Student: The target is a carrier domain-containing protein from Lactobacillaceae.

Target sequence: MMNHTLDFLKNKLLDLGIEEEEIQENSTLAELMLDSTEKVDITLAIKEEFGVTVSLDDDNLTLLKLAKIIDGGQKNE

Starting nanobody: EVQLVESGGGTVQPGGSLRLSCEVSGTGIRILLMGWDRQAPGKQRELVATIFSDGDIIYADSVKGRFAISRDKDKNTVYLEMNNLKPEDTAVYYCDVYVFNLVTRVIEPSWGQGTQVTVSS

Predicted complex (target, then binder):
Amino acid sequence: MMNHTLDFLKNKLLDLGIEEEEIQENSTLAELMLDSTEKVDITLAIKEEFGVTVSLDDDNLTLLKLAKIIDGGQKNE
Amino acid sequence: EVQLVESGGGTVQPGGSLRLSCEVSGTGIRILLMGWDRQAPGKQRELVATIFSDGDIIYADSVKGRFAISRDKDKNTVYLEMNNLKPEDTAVYYCDVYVFNLVTRVIEPSWGQGTQVTVSS
Repeated sequence: MMNHTLDFLKNKLLDLGIEEEEIQENSTLAELMLDSTEKVDITLAIKEEFGVTVSLDDDNLTLLKLAKIIDGGQKNE
Repeated sequence: EVQLVESGGGTVQPGGSLRLSCEVSGTGIRILLMGWDRQAPGKQRELVATIFSDGDIIYADSVKGRFAISRDKDKNTVYLEMNNLKPEDTAVYYCDVYVFNLVTRVIEPSWGQGTQVTVSS
């Protein structure tokens, strides 16, 4: 396991019904075809697990990039 | 609030080089990443390169080995050195940033207005 945050995101996407083969670290939010309801669900899951609020309005955002910004937001109190 | 000012675009022949720069300013923010996206006519915006605050870098496969991203922390400026340019690199290049807002504690993106890069003979 290389990154806990990335694994969390992958598991959440599986729970939303996204096919495992579609879930790559370089997959963008647009490529995953997430609608606004799914983005809210993911945002709430991130807040619950990591304590940060992240805007998911950037459809060009990749899963790897998202994982790293979540980690960056956790580092200072 | 965050402001981004891009510069350095232009027209070059295939095989040429350009250097883009983007200065990021704002108060009450912590920069988590800086980078570049591009959008060619009739295509969706795509990631070109990202540099994270920890120094990690990602590149799109199409530009690996030709483009280099770097950052000047003293000026909050990100650069994209583009070498061996091809007609396929023709696009509007947008500087982007993800910031952690120290007051609201929200992570949000911001983009510049874009700078045109044209590669043609």

Tutor: All structures and binding effects here come from computed models of the complex, not from measurements.

Student: Numbering each chain sequentially, what does threonine in place of the binder's Val99 do?

Tutor: The modelled interface improves, and this mutant becomes the working design. Neither side chain at this CDR3 position steadily touches the target, so the effect may be indirect. Binder Phe100 gains packing on target Val52 and binder Arg105 hydrogen-bonds to the backbone of target Gly51, while binder Tyr98 leaves target Lys65.

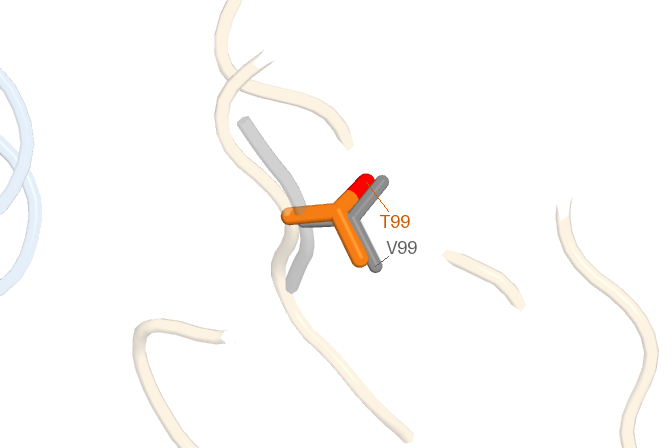
Threonine (orange) in place of Val99 (gray), with no target residue (blue in other close-ups) near enough to draw. Dashes in these pictures mark polar contacts in a single prediction; the text goes by what most predictions agree on, which may be fewer bonds.

Student: And valine in place of Ile58, in CDR2?

Tutor: Predicted affinity is about the same, so isoleucine stays. It only grazes target Leu64 and Lys65, and the shorter valine apparently gives up little by losing touch with them.

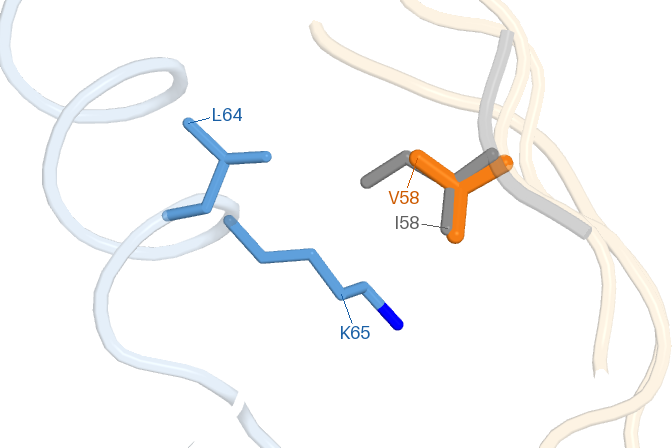
Valine in place of Ile58, with target Leu64 and Lys65.

Student: What about isoleucine in place of Phe100, in CDR3?

Tutor: That is predicted to strengthen binding, and it is kept. Isoleucine still rests on target Gly73 but loses target Val52. Binder Leu32 now packs against Gly73 too, and binder Arg105 moves its hydrogen bond from target Gly51 to the Gly73 backbone. The smaller side chain may let its neighbours settle around this helix.

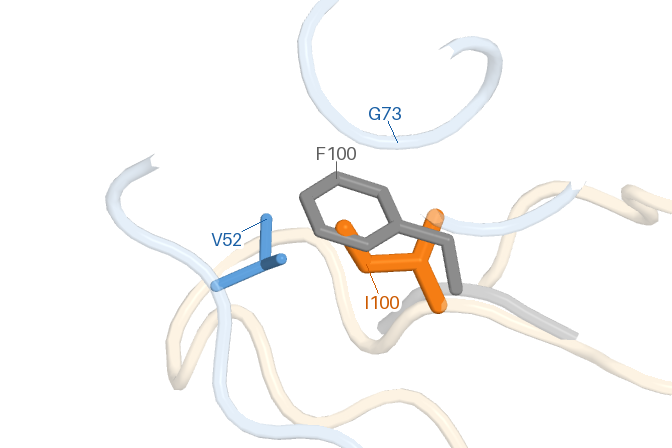
Isoleucine in place of Phe100, with target Val52 and Gly73.

Student: Serine in place of Asp54, in CDR2?

Tutor: The modelled interface holds level, and aspartate stays. A salt bridge to target Lys68 gives way to a light touch on target Lys75, and binder Leu32 loses target Ile69. The bridge seems dispensable, perhaps because binder Asp56 also pairs with that lysine.

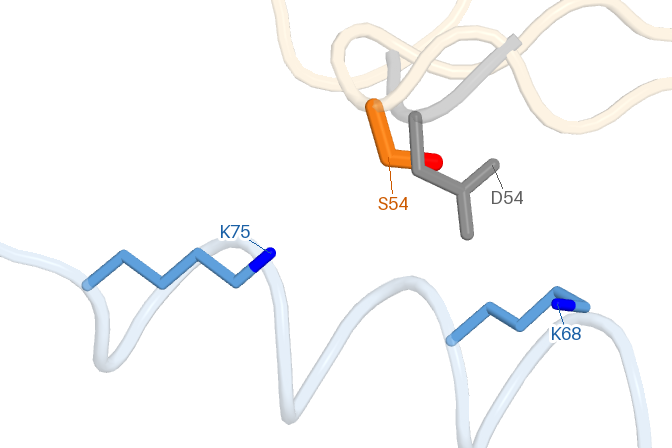
Serine in place of Asp54, with target Lys68 and Lys75.

Student: How does arginine in place of Ile107 fare?

Tutor: Predicted affinity is far lower, so it is dropped. This CDR3 isoleucine nestles among target Val52, Val54 and Ile69, while its backbone pairs with those of target Thr53 and Ser55. A long, charged side chain probably cannot fit that hydrophobic patch. The binder docks differently, with arginine making a backbone hydrogen bond to target Asn3 and a salt bridge to target Glu25.

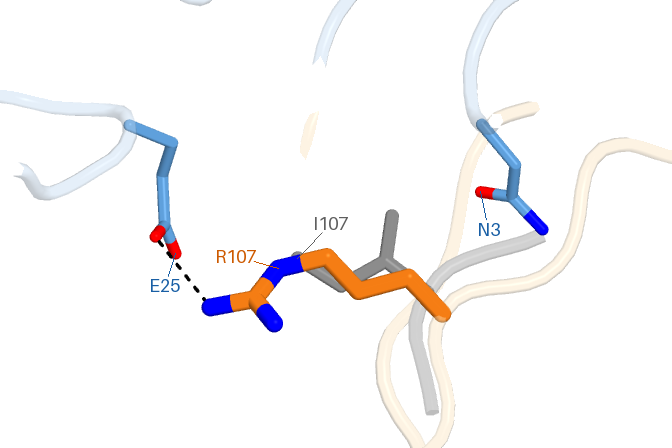
Arginine in place of Ile107, with target Asn3 and Glu25 and the old binder overlaid on the new pose.

Student: Serine in place of Thr50, with leucine in place of Ile100?

Tutor: No real change in affinity is expected, and neither is kept. In CDR2, serine brushes target Lys65 as threonine did, while leucine takes over isoleucine's packing on target Gly73.

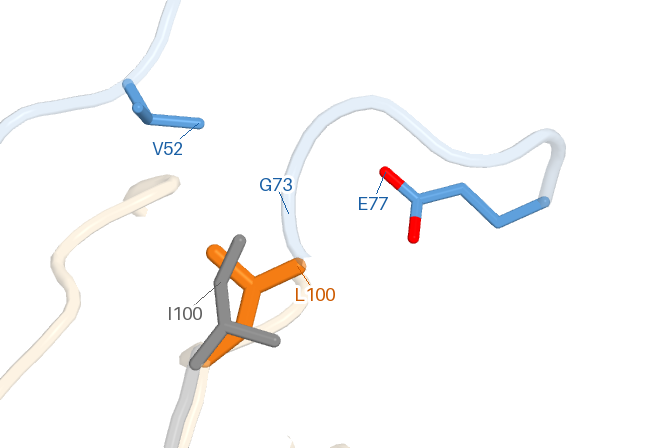
Leucine in place of Ile100, with target Val52, Gly73 and Glu77.

Student: Lysine in place of Asp96 and methionine in place of Tyr98, both in CDR3?

Tutor: The modelled interface deteriorates sharply, so the working design stands. The charge reversal trades a salt bridge with target Lys65 for one with target Asp58. Methionine keeps target Ile69 but loses tyrosine's hydrogen bond to target Asp58 and its packing on target Leu61. Binder Leu32 also slips off Ile69. Either substitution could be responsible.

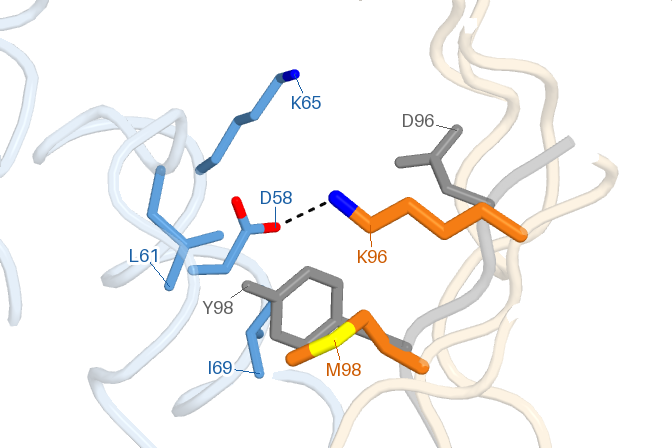
Methionine in place of Tyr98 and lysine in place of Asp96, with target Asp58, Leu61, Lys65 and Ile69.

Student: Phenylalanine in place of Tyr98, with tyrosine in place of Ile100?

Tutor: This pair is predicted to impair binding severely and is set aside. The binder adopts another pose, with phenylalanine against target Asn3, Leu6, Leu64 and Lys68, and position 100 leaving target Gly73 for Glu25. Losing the hydroxyl that bonded to target Asp58 may matter, as may the extra bulk at 100.

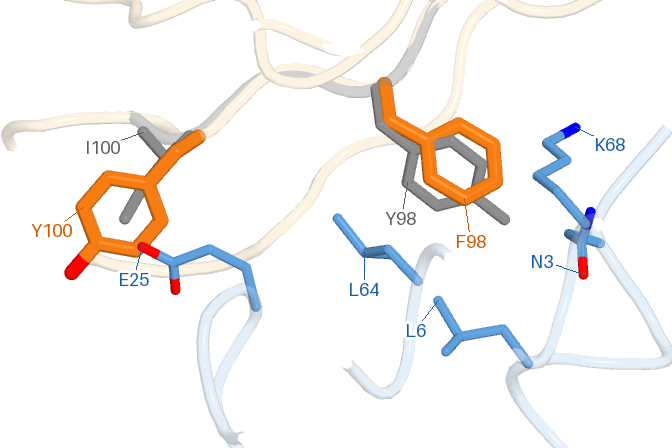
Phenylalanine in place of Tyr98 and tyrosine in place of Ile100, with target Asn3, Leu6, Glu25, Leu64 and Lys68 and the old binder overlaid on the new pose.

Student: What of leucine in place of Ile100, lysine in place of Arg105, isoleucine in place of Val106 and alanine in place of Pro109?

Tutor: Together they are expected to reduce affinity greatly, so the mutant is dropped. The pose shifts and CDR3 loosens: positions 100, 105 and 109 lose steady contact, including arginine's hydrogen bonds to the backbones of target Thr53 and Gly73. Position 106 leaves Thr53 and just reaches target Met2. Binder Ile107 loses its backbone bond to target Ser55, and binder Asp54 and Asp56 lose contacts with target Lys68. No single substitution can be blamed.

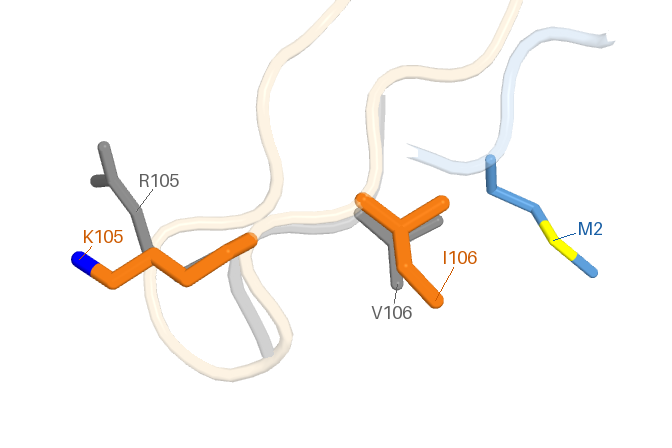
Lysine in place of Arg105 and isoleucine in place of Val106, with target Met2 and the old binder overlaid on the new pose.

Student: Alanine in place of Leu33, with isoleucine in place of Val106?

Tutor: Predicted affinity is higher, and both enter the working design. In CDR1, leucine lay against target Lys65 and Ile69, whereas alanine only skims Ile69. Position 106 also eases off target Thr53. Binder Thr50 gains packing on Lys65, perhaps using the freed space, though binder Asp37 nears the like-charged target Asp58. These contacts do not fully explain the gain.

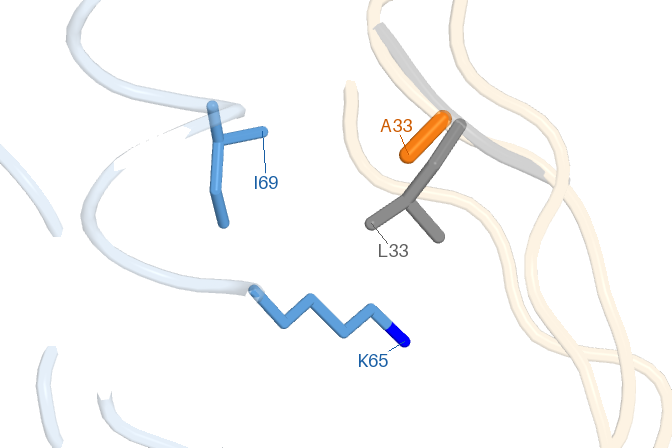
Alanine in place of Leu33, with target Lys65 and Ile69.

Student: Tyrosine in place of Thr50, with asparagine in place of Glu108?

Tutor: That is predicted to weaken binding greatly, and neither is kept. Tyrosine preserves the hydrogen bond and packing with target Lys65, and CDR3 position 108 still grazes target Ser55, so direct contacts give little explanation. Binder Asp96 now lies near target Asp58, hinting that the bulky ring may force a repulsive rearrangement.

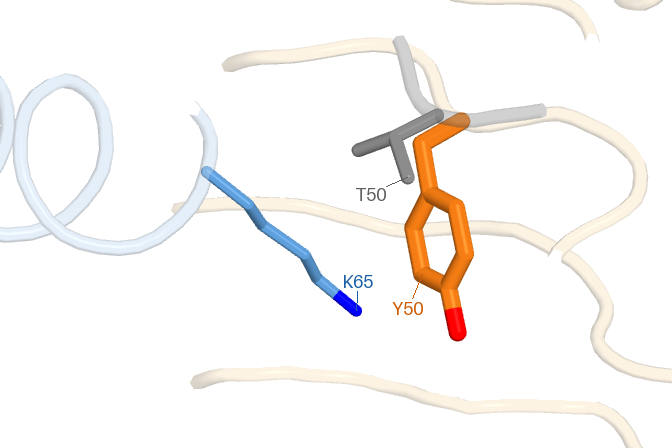
Tyrosine in place of Thr50, with target Lys65.

Student: Glutamate in place of Leu32, in CDR1?

Tutor: The modelled interface deteriorates badly, so leucine stays. It covers target Ile69, Gly72 and Gly73, a helical surface that probably offers a buried carboxylate no compensation for losing water. The mutant sits differently, with glutamate scarcely reaching target Leu64.

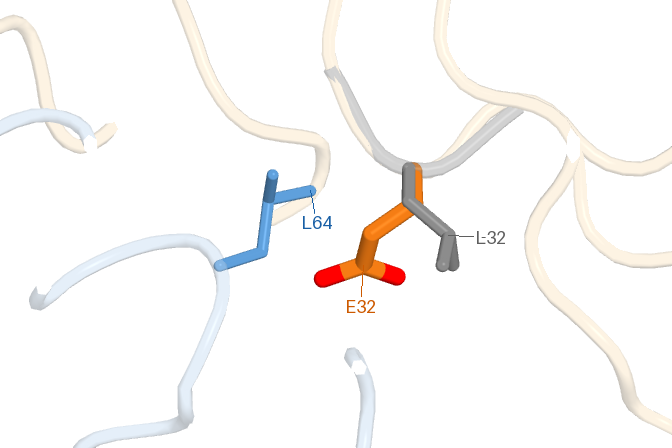
Glutamate in place of Leu32, with target Leu64 and the old binder overlaid on the new pose.

Student: Tryptophan in place of Tyr98, with serine in place of Glu108?

Tutor: Predicted affinity hardly moves, and the working design is unchanged. Tryptophan keeps target Leu61 and Ile69, loses target Lys65, and replaces the hydrogen bond to target Asp58 with packing. A broad ring can apparently stand in for that bond. Serine, like glutamate, only brushes target Ser55.

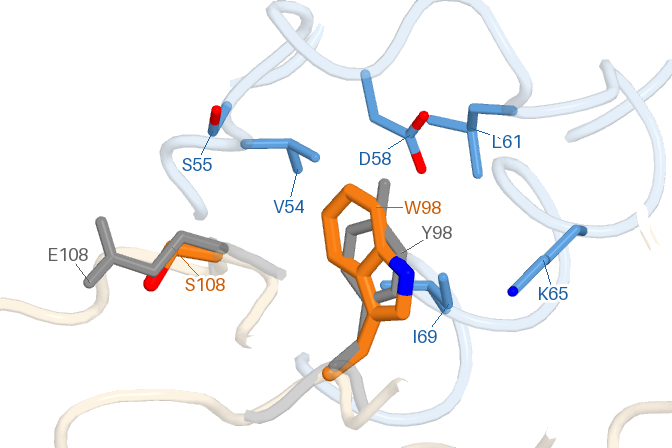
Tryptophan in place of Tyr98 and serine in place of Glu108, with target Ser55, Asp58, Leu61 and Ile69.

Student: Tryptophan in place of Tyr98, valine in place of Thr99, leucine in place of Ile100 and glycine in place of Arg105?

Tutor: The modelled interface is about as good as before, so none is adopted. Tryptophan again lies on target Asp58, Leu61 and Ile69. Leucine loses target Gly73, glycine lacks arginine's bonds to target Thr53 and Gly73, and binder Leu32 leaves Ile69. Binder Ile58 gains packing on target Lys68, but it is unclear why the losses cost so little.

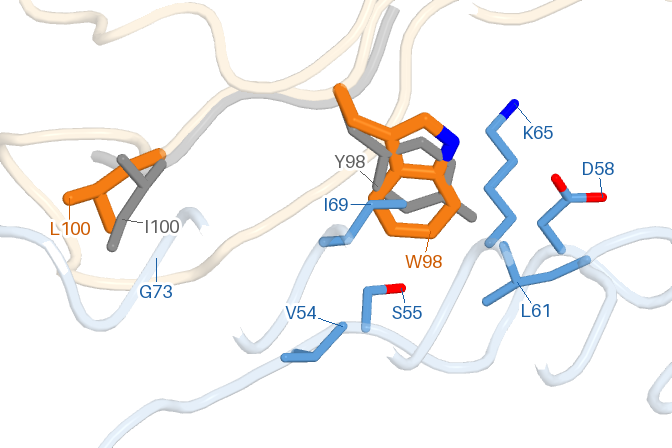
Tryptophan in place of Tyr98 and leucine in place of Ile100, with target Asp58, Leu61, Ile69 and Gly73.

Student: Serine in place of Ala33, glutamate in place of Ile58, tryptophan in place of Tyr98 and isoleucine in place of Leu102?

Tutor: This mutant is predicted to improve binding and becomes the working design. Glutamate retains the packing that isoleucine by now makes on target Leu64 and adds a salt bridge to target Lys68. Serine lightly touches target Lys65 and Ile69, tryptophan covers target Asp58, Leu61 and Ile69, and CDR3 position 102 still makes no lasting contact. Binder Arg30 and Arg45 gain hydrogen bonds to target Gly73 and Asn60, respectively. The salt bridge is a plausible contributor, but its effect is not isolated.

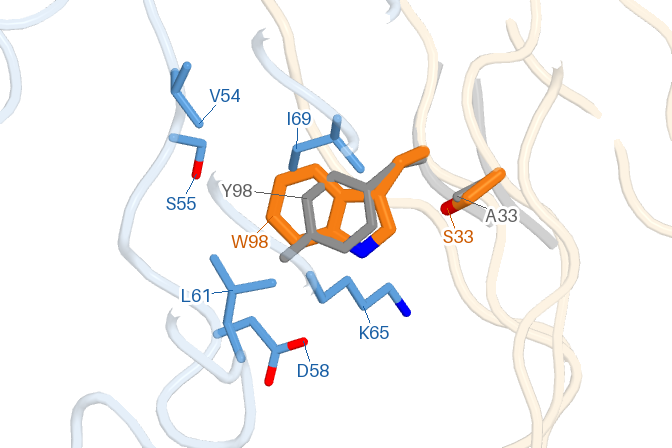
Tryptophan in place of Tyr98 and serine in place of Ala33, with target Asp58, Leu61, Lys65 and Ile69.

Student: Leucine in place of Ser33, tyrosine in place of Trp98, aspartate in place of Glu108 and alanine in place of Pro109?

Tutor: Predicted affinity is much lower, and the mutant is dropped. Leucine and tyrosine both press on target Lys65 and Ile69, and tyrosine bonds to target Asp58 but misses Leu61. Positions 108 and 109 drift from target Ser55. Binder Glu58 loses its salt bridge, while binder Thr50 and Phe52 come off Lys65 and Ile69, respectively. Leucine may be crowding CDR2 away, though the CDR3 substitutions could also be at fault.

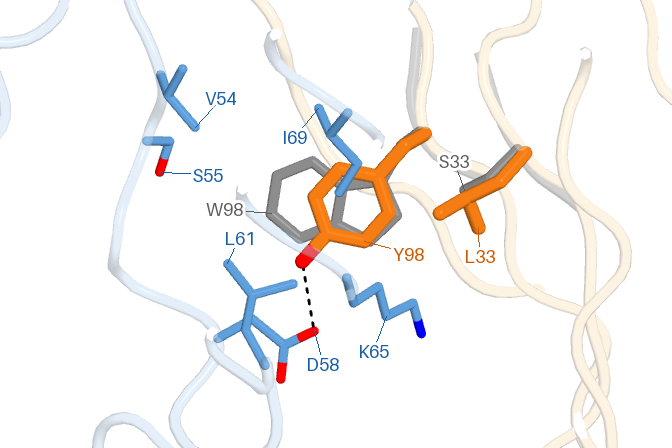
Tyrosine in place of Trp98 and leucine in place of Ser33, with target Asp58, Leu61, Lys65 and Ile69.

Student: Glutamine in place of Asp54?

Tutor: Predicted binding is essentially unchanged, so aspartate remains. At this stage it only grazes target Lys75. Glutamine hydrogen-bonds to the backbone of target Lys68, and binder Asp56 packs against that lysine, but binder Asp96 approaches target Asp58, possibly offsetting those gains.

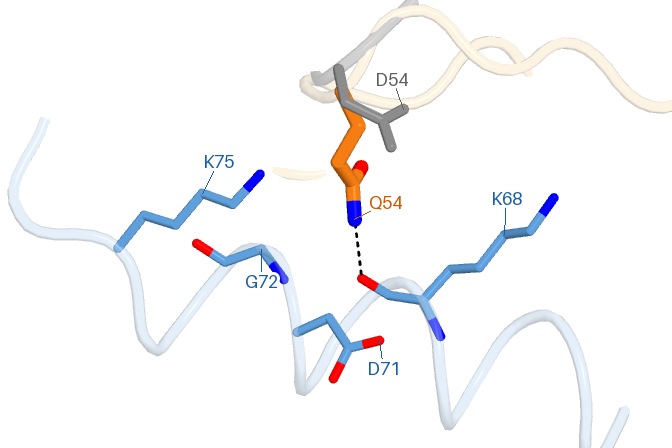
Glutamine in place of Asp54, with target Lys68, Asp71, Gly72 and Lys75.

Student: Glutamine in place of Glu108?

Tutor: Expected affinity is similar, and glutamate stays. Both merely skim target Ser55, so the charge seems to matter little here. Binder Thr50 loses its packing on target Lys65 and binder Asp96 nears target Asp58, without evident cost, so that approach of like charges is probably not decisive by itself.

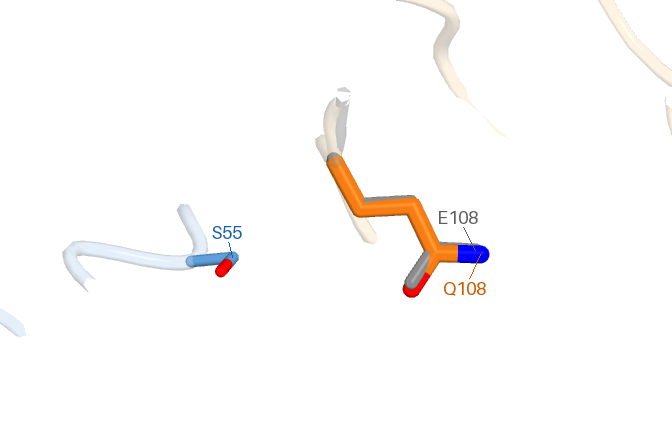
Glutamine in place of Glu108, with target Ser55.

Student: Tryptophan in place of Ile107?

Tutor: It is expected to reduce affinity drastically and is not kept. The mutant cannot be placed reliably on the target, so its contacts are unknown. The ring is probably too large for the space among target Val52, Val54 and Ile69, and may disrupt the adjacent backbone pairing.

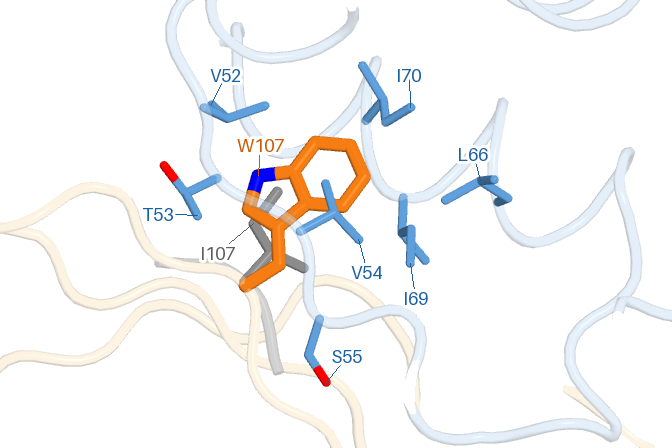
Tryptophan in place of Ile107, overlaid on the earlier design's pose, with target Val52, Thr53, Val54, Ser55 and Ile69.

Student: Which design comes out best?

Tutor: The one carrying Ser33, Glu58, Trp98, Thr99, Ile100, Ile102 and Ile106. Its interface is confidently modelled, and its predicted affinity is far higher than at the start.

Final sequence: EVQLVESGGGTVQPGGSLRLSCEVSGTGIRILSMGWDRQAPGKQRELVATIFSDGDIEYADSVKGRFAISRDKDKNTVYLEMNNLKPEDTAVYYCDVWTINIVTRIIEPSWGQGTQVTVSS

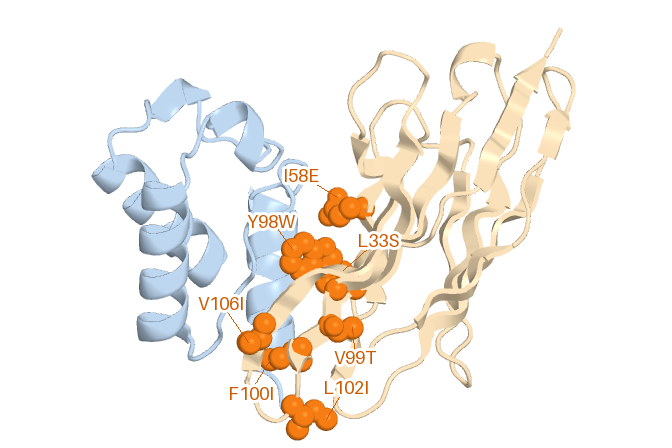
The final complex, with the target pale blue, the binder pale orange and side chains that differ from the start as orange spheres.

Student: So what does this target want from a binder?

Tutor: The predictions favor hydrophobic cover around target Ile69: aliphatic side chains at binder positions 32 and 107, Phe52 alongside, and tryptophan or tyrosine at 98. Binder Ile100 suits the surface at target Gly73, and the CDR3 backbone pairs with target Thr53 and Ser55.

They also favor acids facing the target's lysines, with binder Asp96 at Lys65 and binder Asp56 and Glu58 at Lys68. Small residues at binder positions 33 and 50 appear preferable, though that evidence comes from combined substitutions, while 54 and 108 tolerate some polar alternatives.

In the binder, the predictions argue against glutamate at 32 and arginine or tryptophan at 107. They also suggest caution with reversing the charge at 96, placing tyrosine at 50 or 100, or replacing Pro109, each seen only alongside other substitutions.